# Designing a minibinder for an Actinomycetes VOC domain protein

The target is a VOC domain-containing protein from Actinomycetes. Its site combines strands and neighboring loops, with acidic, polar and hydrophobic side chains close together. All structures and binding effects described here come from computation, not experiment.

Target sequence: MAEQVAPAGGVGVRVVDMKLELVPIPVADVDRAKAFYADRLGFSVDVDVQPADGVRVVQVTPPGSSCSIGFGTGLAAYEGAPGSIRALHLVVADIDRARADLVDRGVDVEPVVDVGGGVRYAAFADPDGNTLTLQEMAWRTGQAF

Starting binder, a helical protein of 86 residues: MSDREELDRLDALADEDPELAADELQRFLIRVWIEDGDEIARRMAGALSRFADELKEESGGNDLSPETKEMLRRYLKQMIEMLKER

The predicted pose of the binder on its target:
Amino acid sequence: MAEQVAPAGGVGVRVVDMKLELVPIPVADVDRAKAFYADRLGFSVDVDVQPADGVRVVQVTPPGSSCSIGFGTGLAAYEGAPGSIRALHLVVADIDRARADLVDRGVDVEPVVDVGGGVRYAAFADPDGNTLTLQEMAWRTGQAF
Amino acid sequence: MSDREELDRLDALADEDPELAADELQRFLIRVWIEDGDEIARRMAGALSRFADELKEESGGNDLSPETKEMLRRYLKQMIEMLKER
């Protein structure tokens, strides 16, 4: 795949490619969070291990994504206030279908909102109150998705 | 050696030498990813690496304590069990 790169600010400076790999999110109940992300949202469970009493590591990945969500207990990466993450965006090819599928699985997804410019949103939350947004963009609904 | 036989060997190795088992499980996961296109194995390899790094940082770069080795052993055996259940 050919990469198109243009110089960023400053003469001759190129921004190094970076890929977001893992986003830790804070949850109060790891089993409840795992059930939500894996069973209701359909994310793949990469890891679920308990290496010691009070230490739990769960990693889940949305289908088709290279970026994972992590949560757990007993490690510094998971020490945020439960439910404090806002508006994690999940791009989907067809927001009406994606919303309907989630509603059928018991997720309370807000009605689709047209925010203009070819963009539509539908918000929901995990059991701890971390919020997520389904996002559809008119130019990214087919192969471009 | 089949993947199941290798996983059985790694499970036993984790009881004997968890640090060596971690290195060898890492190589197993990378091999499965490269040979089979197994993206879950790639992500498991990343998770194992991050956990191992956390344990080493907690130890200040010194040898792992018996308690920390036990954490590593339990991590490895549970990851191996997940791989066997796939």
């Amino acid at each position: 795949m050919a990469e198109q790169v243009a110089p960023a600010g400053g003469v001759g400076v190129r921004v190094v490619d970076m890929k977001l790999e893992l986003v830790p999110i804070p949850v109060a109940d790891v089993d409840r969070a795992k059930a939500f992300y894996a069973d209701r949202l359909g994310f793949s469970v990469d890891v679920d291990v308990q290496p010691a009493d009070g230490v739990r590591v769960v990693q889940v990945t949305p289908p088709g994504s290279s970026c994972s969500i992590g949560f757990g207990t007993g490690l510094a990466a998971y020490e945020g206030a439960p439910g404090s993450i806002r508006a994690l965006h999940l791009v989907v090819a067809d927001i009406d279908r994606a919303r309907a599928d989630l509603v059928d699985r018991g997720v309370d997804v807000e009605p689709v909102v047209d925010v203009g410019g070819g963009v539509r949103y539908a918000a929901f939350a995990d059991p701890d109150g971390n919020t997520l947004t389904l996002q559809e963009m008119a130019w990214r609904t087919g192969q471009a998705f | 050696m089949s993947d199941r036989e290798e996983l059985d060997r790694l499970d036993a190795l984790a009881d004997e030498d968890p640090e060596l088992a971690a290195d060898e499980l890492q190589r197993f996961l990378i091999r499965v990813w490269i040979e089979d296109g197994d993206e879950i194995a790639r992500r498991m390899a990343g998770a194992l690496s991050r956990f191992a790094d956390e344990l080493k940082e907690e130890s200040g770069g010194n040898d792992l304590s018996p308690e920390t080795k036990e954490m590593l052993r339990r991590y490895l055996k549970q990851m191996i069990e997940m791989l066997k259940e796939r």

The binder meets the site with helices 3 and 4. From helix 3, Arg42 and Arg43 form salt bridges with target Glu21 and Asp46 respectively, Arg50 rests on target Leu22, and Phe51 on target Pro51 and Leu75. From helix 4, Met71, Arg74, Tyr75, Gln78 and Met82 line the target segment from Val47 to Val55.

Each design applies replacements to the incumbent, the best binder so far, and is compared with it. Residues are the binder's unless marked as the target's.

## Arg43Lys/Phe51Tyr/Glu70Ala/Arg74Lys

What happens when Arg43Lys/Phe51Tyr in helix 3 joins Glu70Ala/Arg74Lys in helix 4?

The combination is predicted to diminish binding, so the starting binder remains the incumbent. Lys43 stays positive, but its salt bridge moves from target Asp46 to Glu21, and its hydrogen bonds from target Thr61 to Glu21, Ser66 and Ser68. Tyr51 and Lys74 keep target Pro51, although Tyr51 loses target Leu75. Ala70 gives up a marginal contact. No one replacement can be singled out.

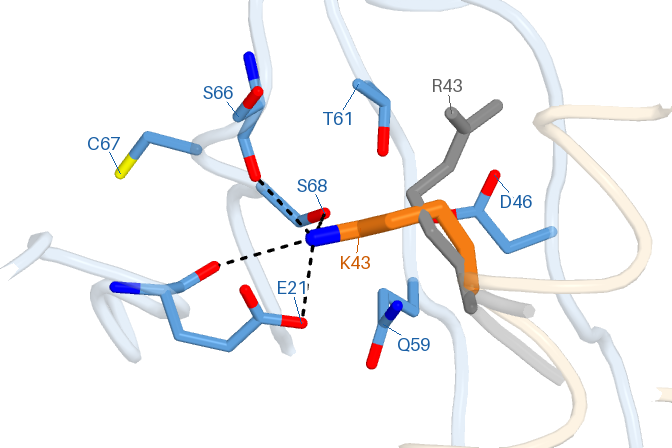
Arg43Lys near target Glu21, Asp46, Thr61 and Ser68, with the old side chain gray, the new one orange and target residues blue. The close-ups each come from a single predicted structure, whose polar contacts are dashed; a bond that most other predictions lack is treated as absent in the text.

## Met82Leu

How does Met82Leu, near the end of helix 4, fare?

It is predicted to be harmful and is dropped. Met82 lies against target Val47 and Asp48, whereas Leu82 only grazes them. Both side chains are hydrophobic, so methionine's longer, unbranched shape probably matters.

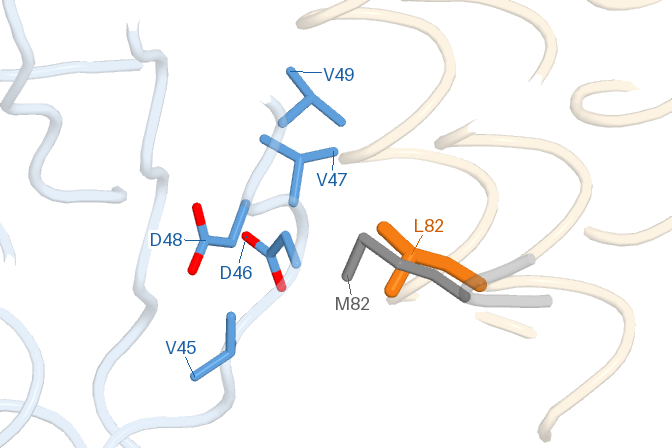
Met82Leu beside target Val47, Asp48 and Val49.

## Arg42Glu/Ala47Ser/Glu54Lys/Tyr75Met

What is the effect of Arg42Glu/Ala47Ser/Glu54Lys in helix 3 with Tyr75Met in helix 4?

These replacements are predicted to diminish binding, and the incumbent stands. Reversing the charge at 42 removes the salt bridge to target Glu21. Met75 holds target Val49 but loses Pro51, which the tyrosine also covers. Ser47 remains peripheral and Lys54 has no lasting contact. Either loss could outweigh a new salt bridge between Arg74 and target Asp53.

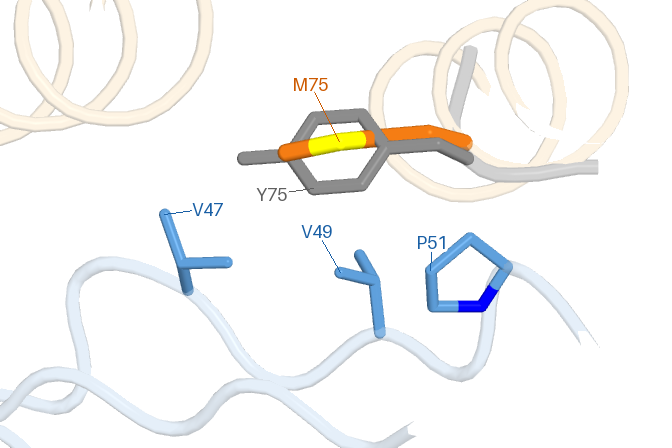
Tyr75Met with target Val47, Val49 and Pro51.

## Arg43Leu/Arg50Leu/Phe51Leu/Glu70Arg

How does the binder respond to Arg43Leu/Arg50Leu/Phe51Leu in helix 3 plus Glu70Arg in helix 4?

Binding is predicted to diminish sharply, and the design is discarded. It cannot be placed reliably on the target, so its contacts are unknown. Leucine cannot reproduce Arg43's salt bridge to target Asp46, and the side chains facing target Leu22 and Pro51 change at the same time.

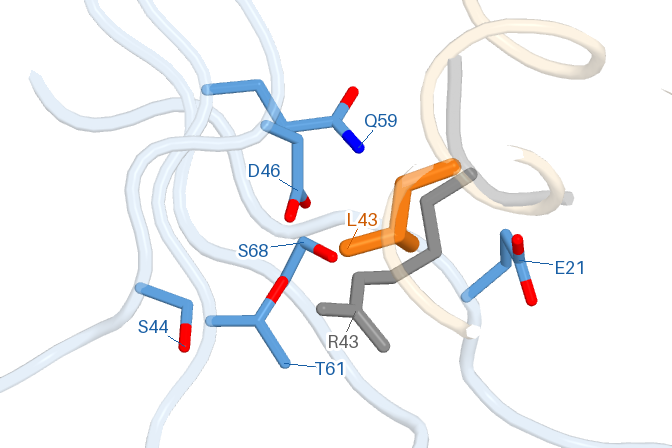
Arg43Leu, overlaid on the earlier design's pose, near target Asp46, Gln59 and Thr61.

## Ile40Val

What does Ile40Val do in helix 3?

It is predicted to be harmless but no real help, so the incumbent stays. Both side chains merely brush target Asp46, and removing a methyl group there appears to matter little.

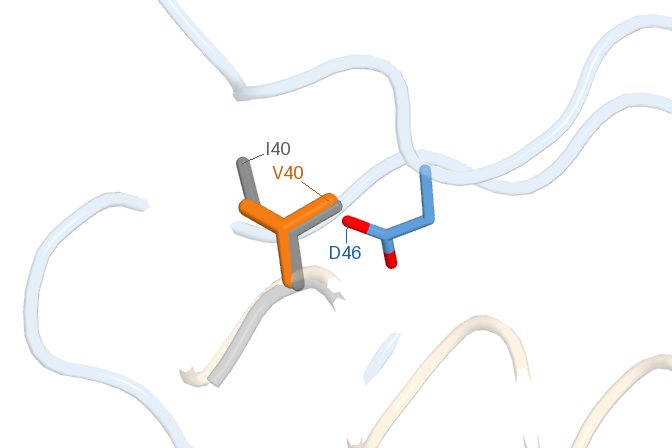
Ile40Val beside target Asp46.

## Arg43Val/Arg74Met/Tyr75Gln/Met82Phe

What follows from Arg43Val in helix 3 with Arg74Met/Tyr75Gln/Met82Phe in helix 4?

This set is predicted to be very harmful and is not kept. No dependable binding arrangement emerges. Valine cannot pair with the charge of target Asp46, and glutamine removes the ring covering target Val49 and Pro51. Both are plausible causes, but their shares are unknown.

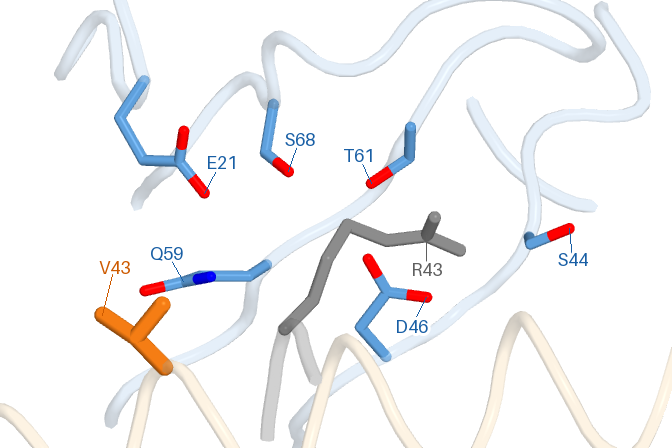
Arg43Val with target Glu21, Asp46, Gln59 and Thr61.

## Gln78Thr

How does Gln78Thr in helix 4 compare with the incumbent?

Threonine is predicted to diminish binding, so glutamine stays. Gln78 lies along target Val49 and Gln50 and hydrogen-bonds to the latter's backbone. Thr78 retains only target Val49, while Met82 loses target Asp48. Threonine is polar too, but seems too short to reach that backbone.

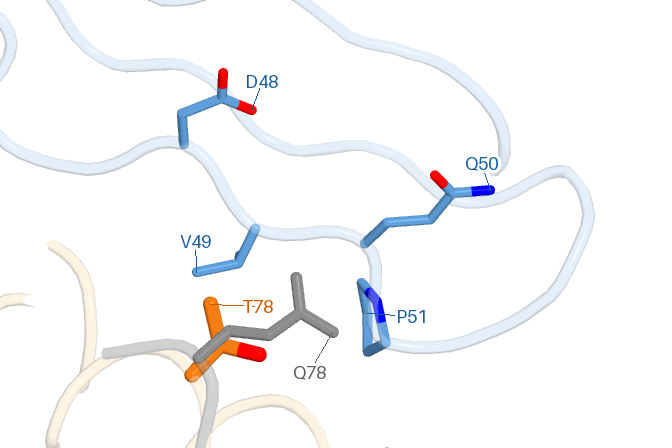
Gln78Thr near target Val49, Gln50 and Pro51.

## Arg43Ser

What comes of Arg43Ser alone in helix 3?

The replacement is predicted to be harmful and is set aside. Ser43 hydrogen-bonds to target Asp46, Gln59 and Ser68, and its neighbors gain contacts, but the salt bridge and the bond to target Thr61 disappear. Neutral hydrogen bonds apparently do not make up for arginine's charge and reach.

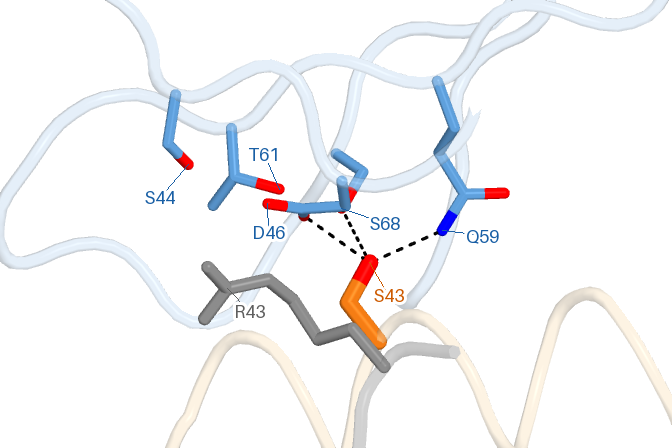
Arg43Ser among target Asp46, Gln59, Thr61 and Ser68.

## Phe51Leu/Arg74Tyr/Tyr75Val/Met82Tyr

What happens with Phe51Leu in helix 3 and Arg74Tyr/Tyr75Val/Met82Tyr in helix 4?

A large loss of binding is predicted, leaving the incumbent in place. The design's position on the target is too uncertain for contacts to be read. Positions 51, 74 and 75 all meet target Pro51 in the incumbent, so reshaping them together may spoil that fit even with Arg43 present.

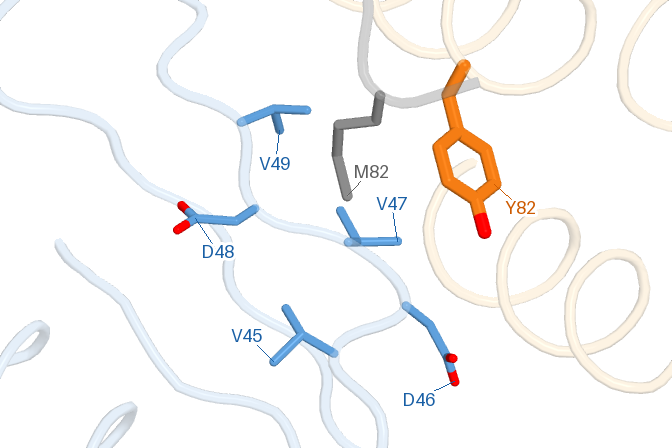
Met82Tyr beside target Val47, Asp48 and Val49.

## Tyr75Phe

What is the effect of Tyr75Phe in helix 4?

It is predicted to boost binding, and this design becomes the incumbent. Phe75 covers target Val49 and Pro51 just as tyrosine does, so the contacts alone do not explain the gain. Perhaps this nonpolar patch suits a ring without a hydroxyl, which is costly to shield from water.

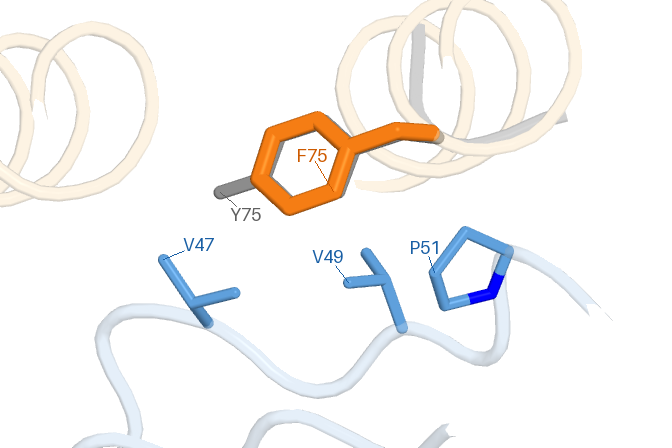
Tyr75Phe with target Val47, Val49 and Pro51.

## Arg43Glu

How does Arg43Glu in helix 3 fare against the Phe75 incumbent?

It is predicted to be severely harmful, and arginine is retained. Glu43 hydrogen-bonds to target Ser68 and, through its backbone, to target Gln59, but puts negative charge beside target Glu21 and Asp46. Attraction gives way to repulsion, which probably explains why the predicted loss is large here and more moderate with serine.

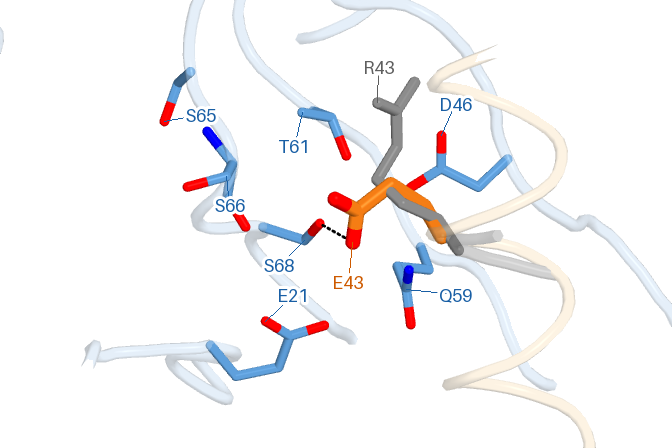
Arg43Glu near target Glu21, Asp46, Gln59 and Ser68.

## Ile40Leu/Arg43Thr/Met71Ile/Arg74Asp

What results from Ile40Leu/Arg43Thr in helix 3 with Met71Ile/Arg74Asp in helix 4?

Together they are predicted to diminish binding greatly and are dropped. The model offers no trustworthy placement. The design gives up Arg43's salt bridge, the methionine against target Ala52 and Val55, and Arg74, which in the incumbent hydrogen-bonds to the backbone of target Gln50 and Pro51. Their effects cannot be separated.

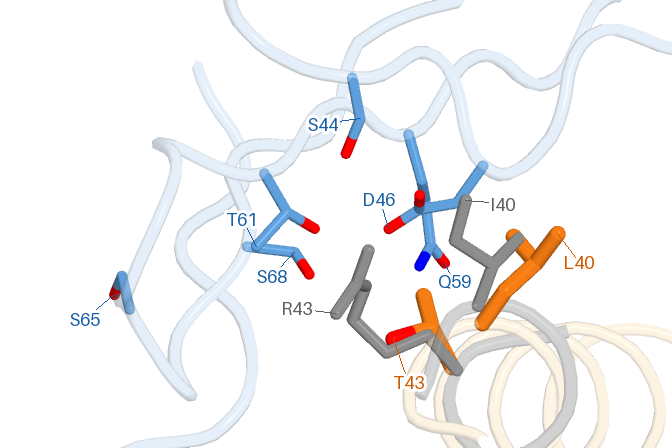
Arg43Thr/Ile40Leu with target Ser44, Asp46, Gln59 and Thr61.

## Ile40Val with Phe75 present

What does Ile40Val in helix 3 do in this background?

Predicted binding is essentially unchanged, and the incumbent keeps isoleucine. Either residue only skims target Asp46, again suggesting that this position lies at the margin of the interface.

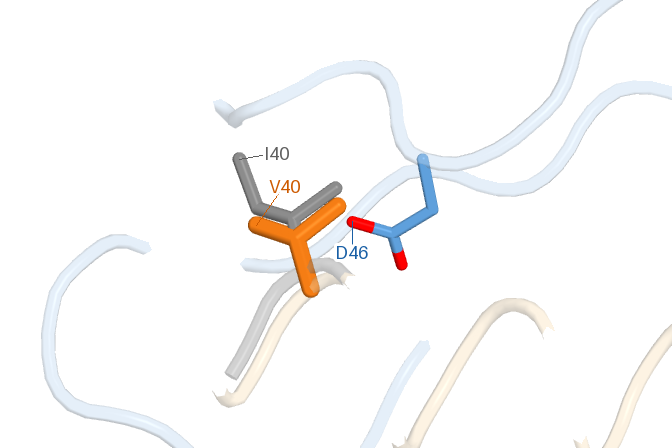
Ile40Val next to target Asp46.

## Gln78Met

How does the binder respond to Gln78Met in helix 4?

Methionine is predicted to be harmful and is not adopted. It preserves the packing against target Val49 and Gln50, but lacks the amide that bonds to the backbone there. Threonine loses the same bond, so this position seems to need both length and a polar tip.

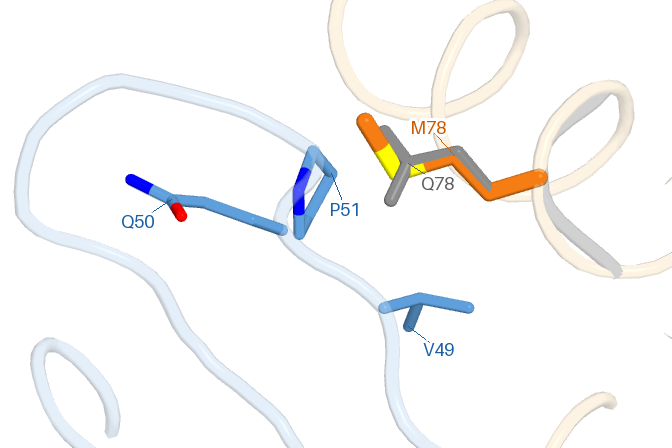
Gln78Met beside target Val49, Gln50 and Pro51.

## Ile40Val/Glu58Arg/Thr68Leu/Met79Leu

What follows from Ile40Val/Glu58Arg in helix 3 with Thr68Leu/Met79Leu in helix 4?

The set is predicted to be helpful, and all four replacements enter the new incumbent. Arg58 hydrogen-bonds to the backbone of target Gly74, where glutamate has no lasting contact, and Met44 settles against target Asp46. Val40 and Leu79 remain marginal, and position 68 stays clear of the target. The new bond is a plausible contributor, but only Ile40Val has been tried alone, with no predicted effect.

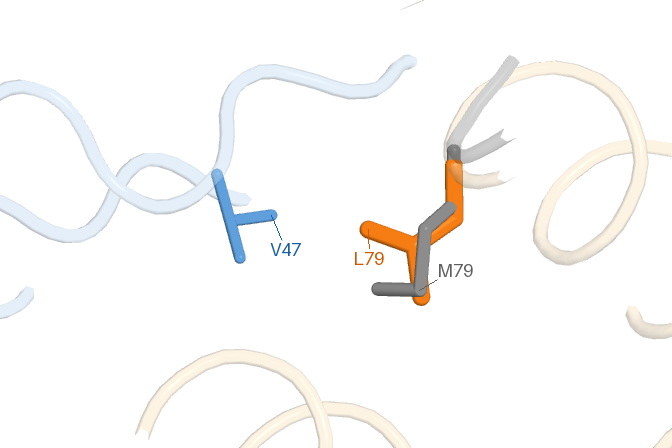
Met79Leu near target Val47.

## Glu6Met

What comes of Glu6Met in helix 1?

It is predicted to be harmless, with no clear gain, and is not carried forward. Neither side chain makes a lasting contact with the target, so exchanging a charge for a hydrophobic group probably leaves the interface undisturbed.

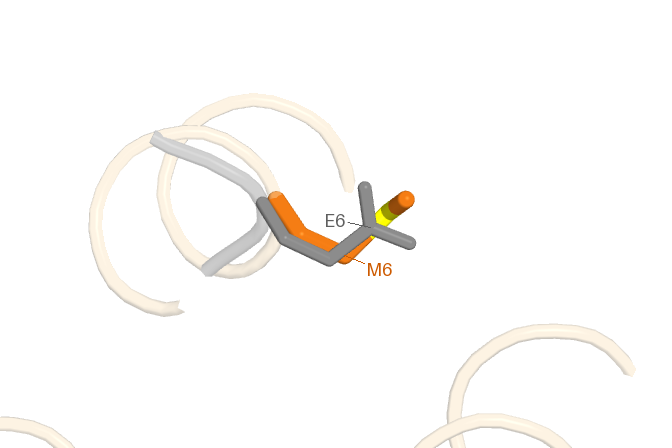
Glu6Met, with no target residue near enough to be drawn.

## Ala47Met/Met71Gln/Arg74Lys/Met82Glu

What happens when Ala47Met in helix 3 accompanies Met71Gln/Arg74Lys/Met82Glu in helix 4?

The combination is predicted to be highly harmful, and the incumbent holds. With no credible model of the complex, causes are speculative. Polar residues replace the methionines that meet target Ala52, Val55 and Val47, Glu82 could repel target Asp48, and Met47 adds bulk close to the target.

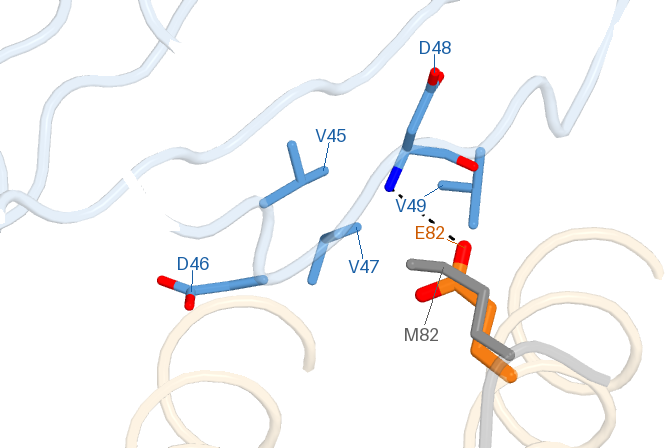
Met82Glu with target Val47, Asp48 and Val49.

## The best design

Best binder sequence: MSDREELDRLDALADEDPELAADELQRFLIRVWIEDGDEVARRMAGALSRFADELKERSGGNDLSPELKEMLRRFLKQLIEMLKER

This design carries Ile40Val/Glu58Arg/Thr68Leu/Tyr75Phe/Met79Leu. It is predicted to bind better than the starting binder, and its interface is modelled with confidence.

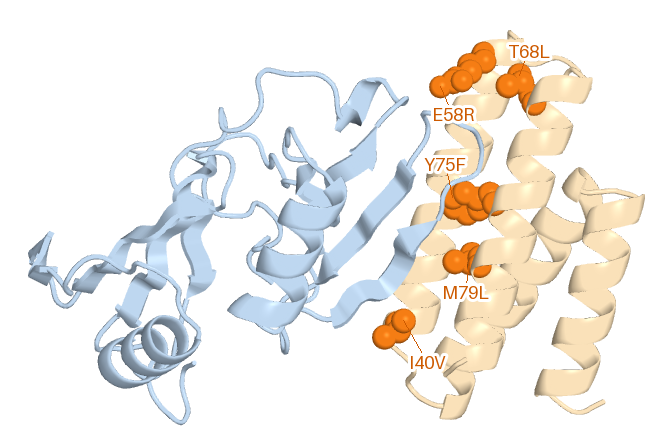
The whole final complex, with the target pale blue, the binder pale orange and side chains that differ from the start as orange spheres.

## What this target wants from a binder

The predictions favor positive charge from helix 3 against the target's acidic residues. Arg43 is the clearest case, pairing with target Asp46 and hydrogen-bonding to target Ser44 and Thr61. Arg42 pairs with target Glu21, Arg50 meets target Leu22 and Gln59, and Arg58 reaches the backbone of target Gly74, although none of these three is tested alone.

Along the target segment from Val47 to Val55, the predictions favor well-fitted nonpolar surfaces and hydrogen bonds to the backbone. Single replacements support phenylalanine at 75 over target Val49 and Pro51, glutamine at 78 for the backbone of target Gln50, and methionine at 82 against target Val47 and Asp48. Phe51, Met71 and Arg74 complete this surface, with evidence only from combined replacements.

The models argue against removing Arg43, and especially against putting an acid there. They also disfavor losing the amide at 78, shortening Met82 to leucine, and changing several central contacts at once. Positions 6 and 40 appear tolerant of the single replacements tried, but offer no predicted gain from them.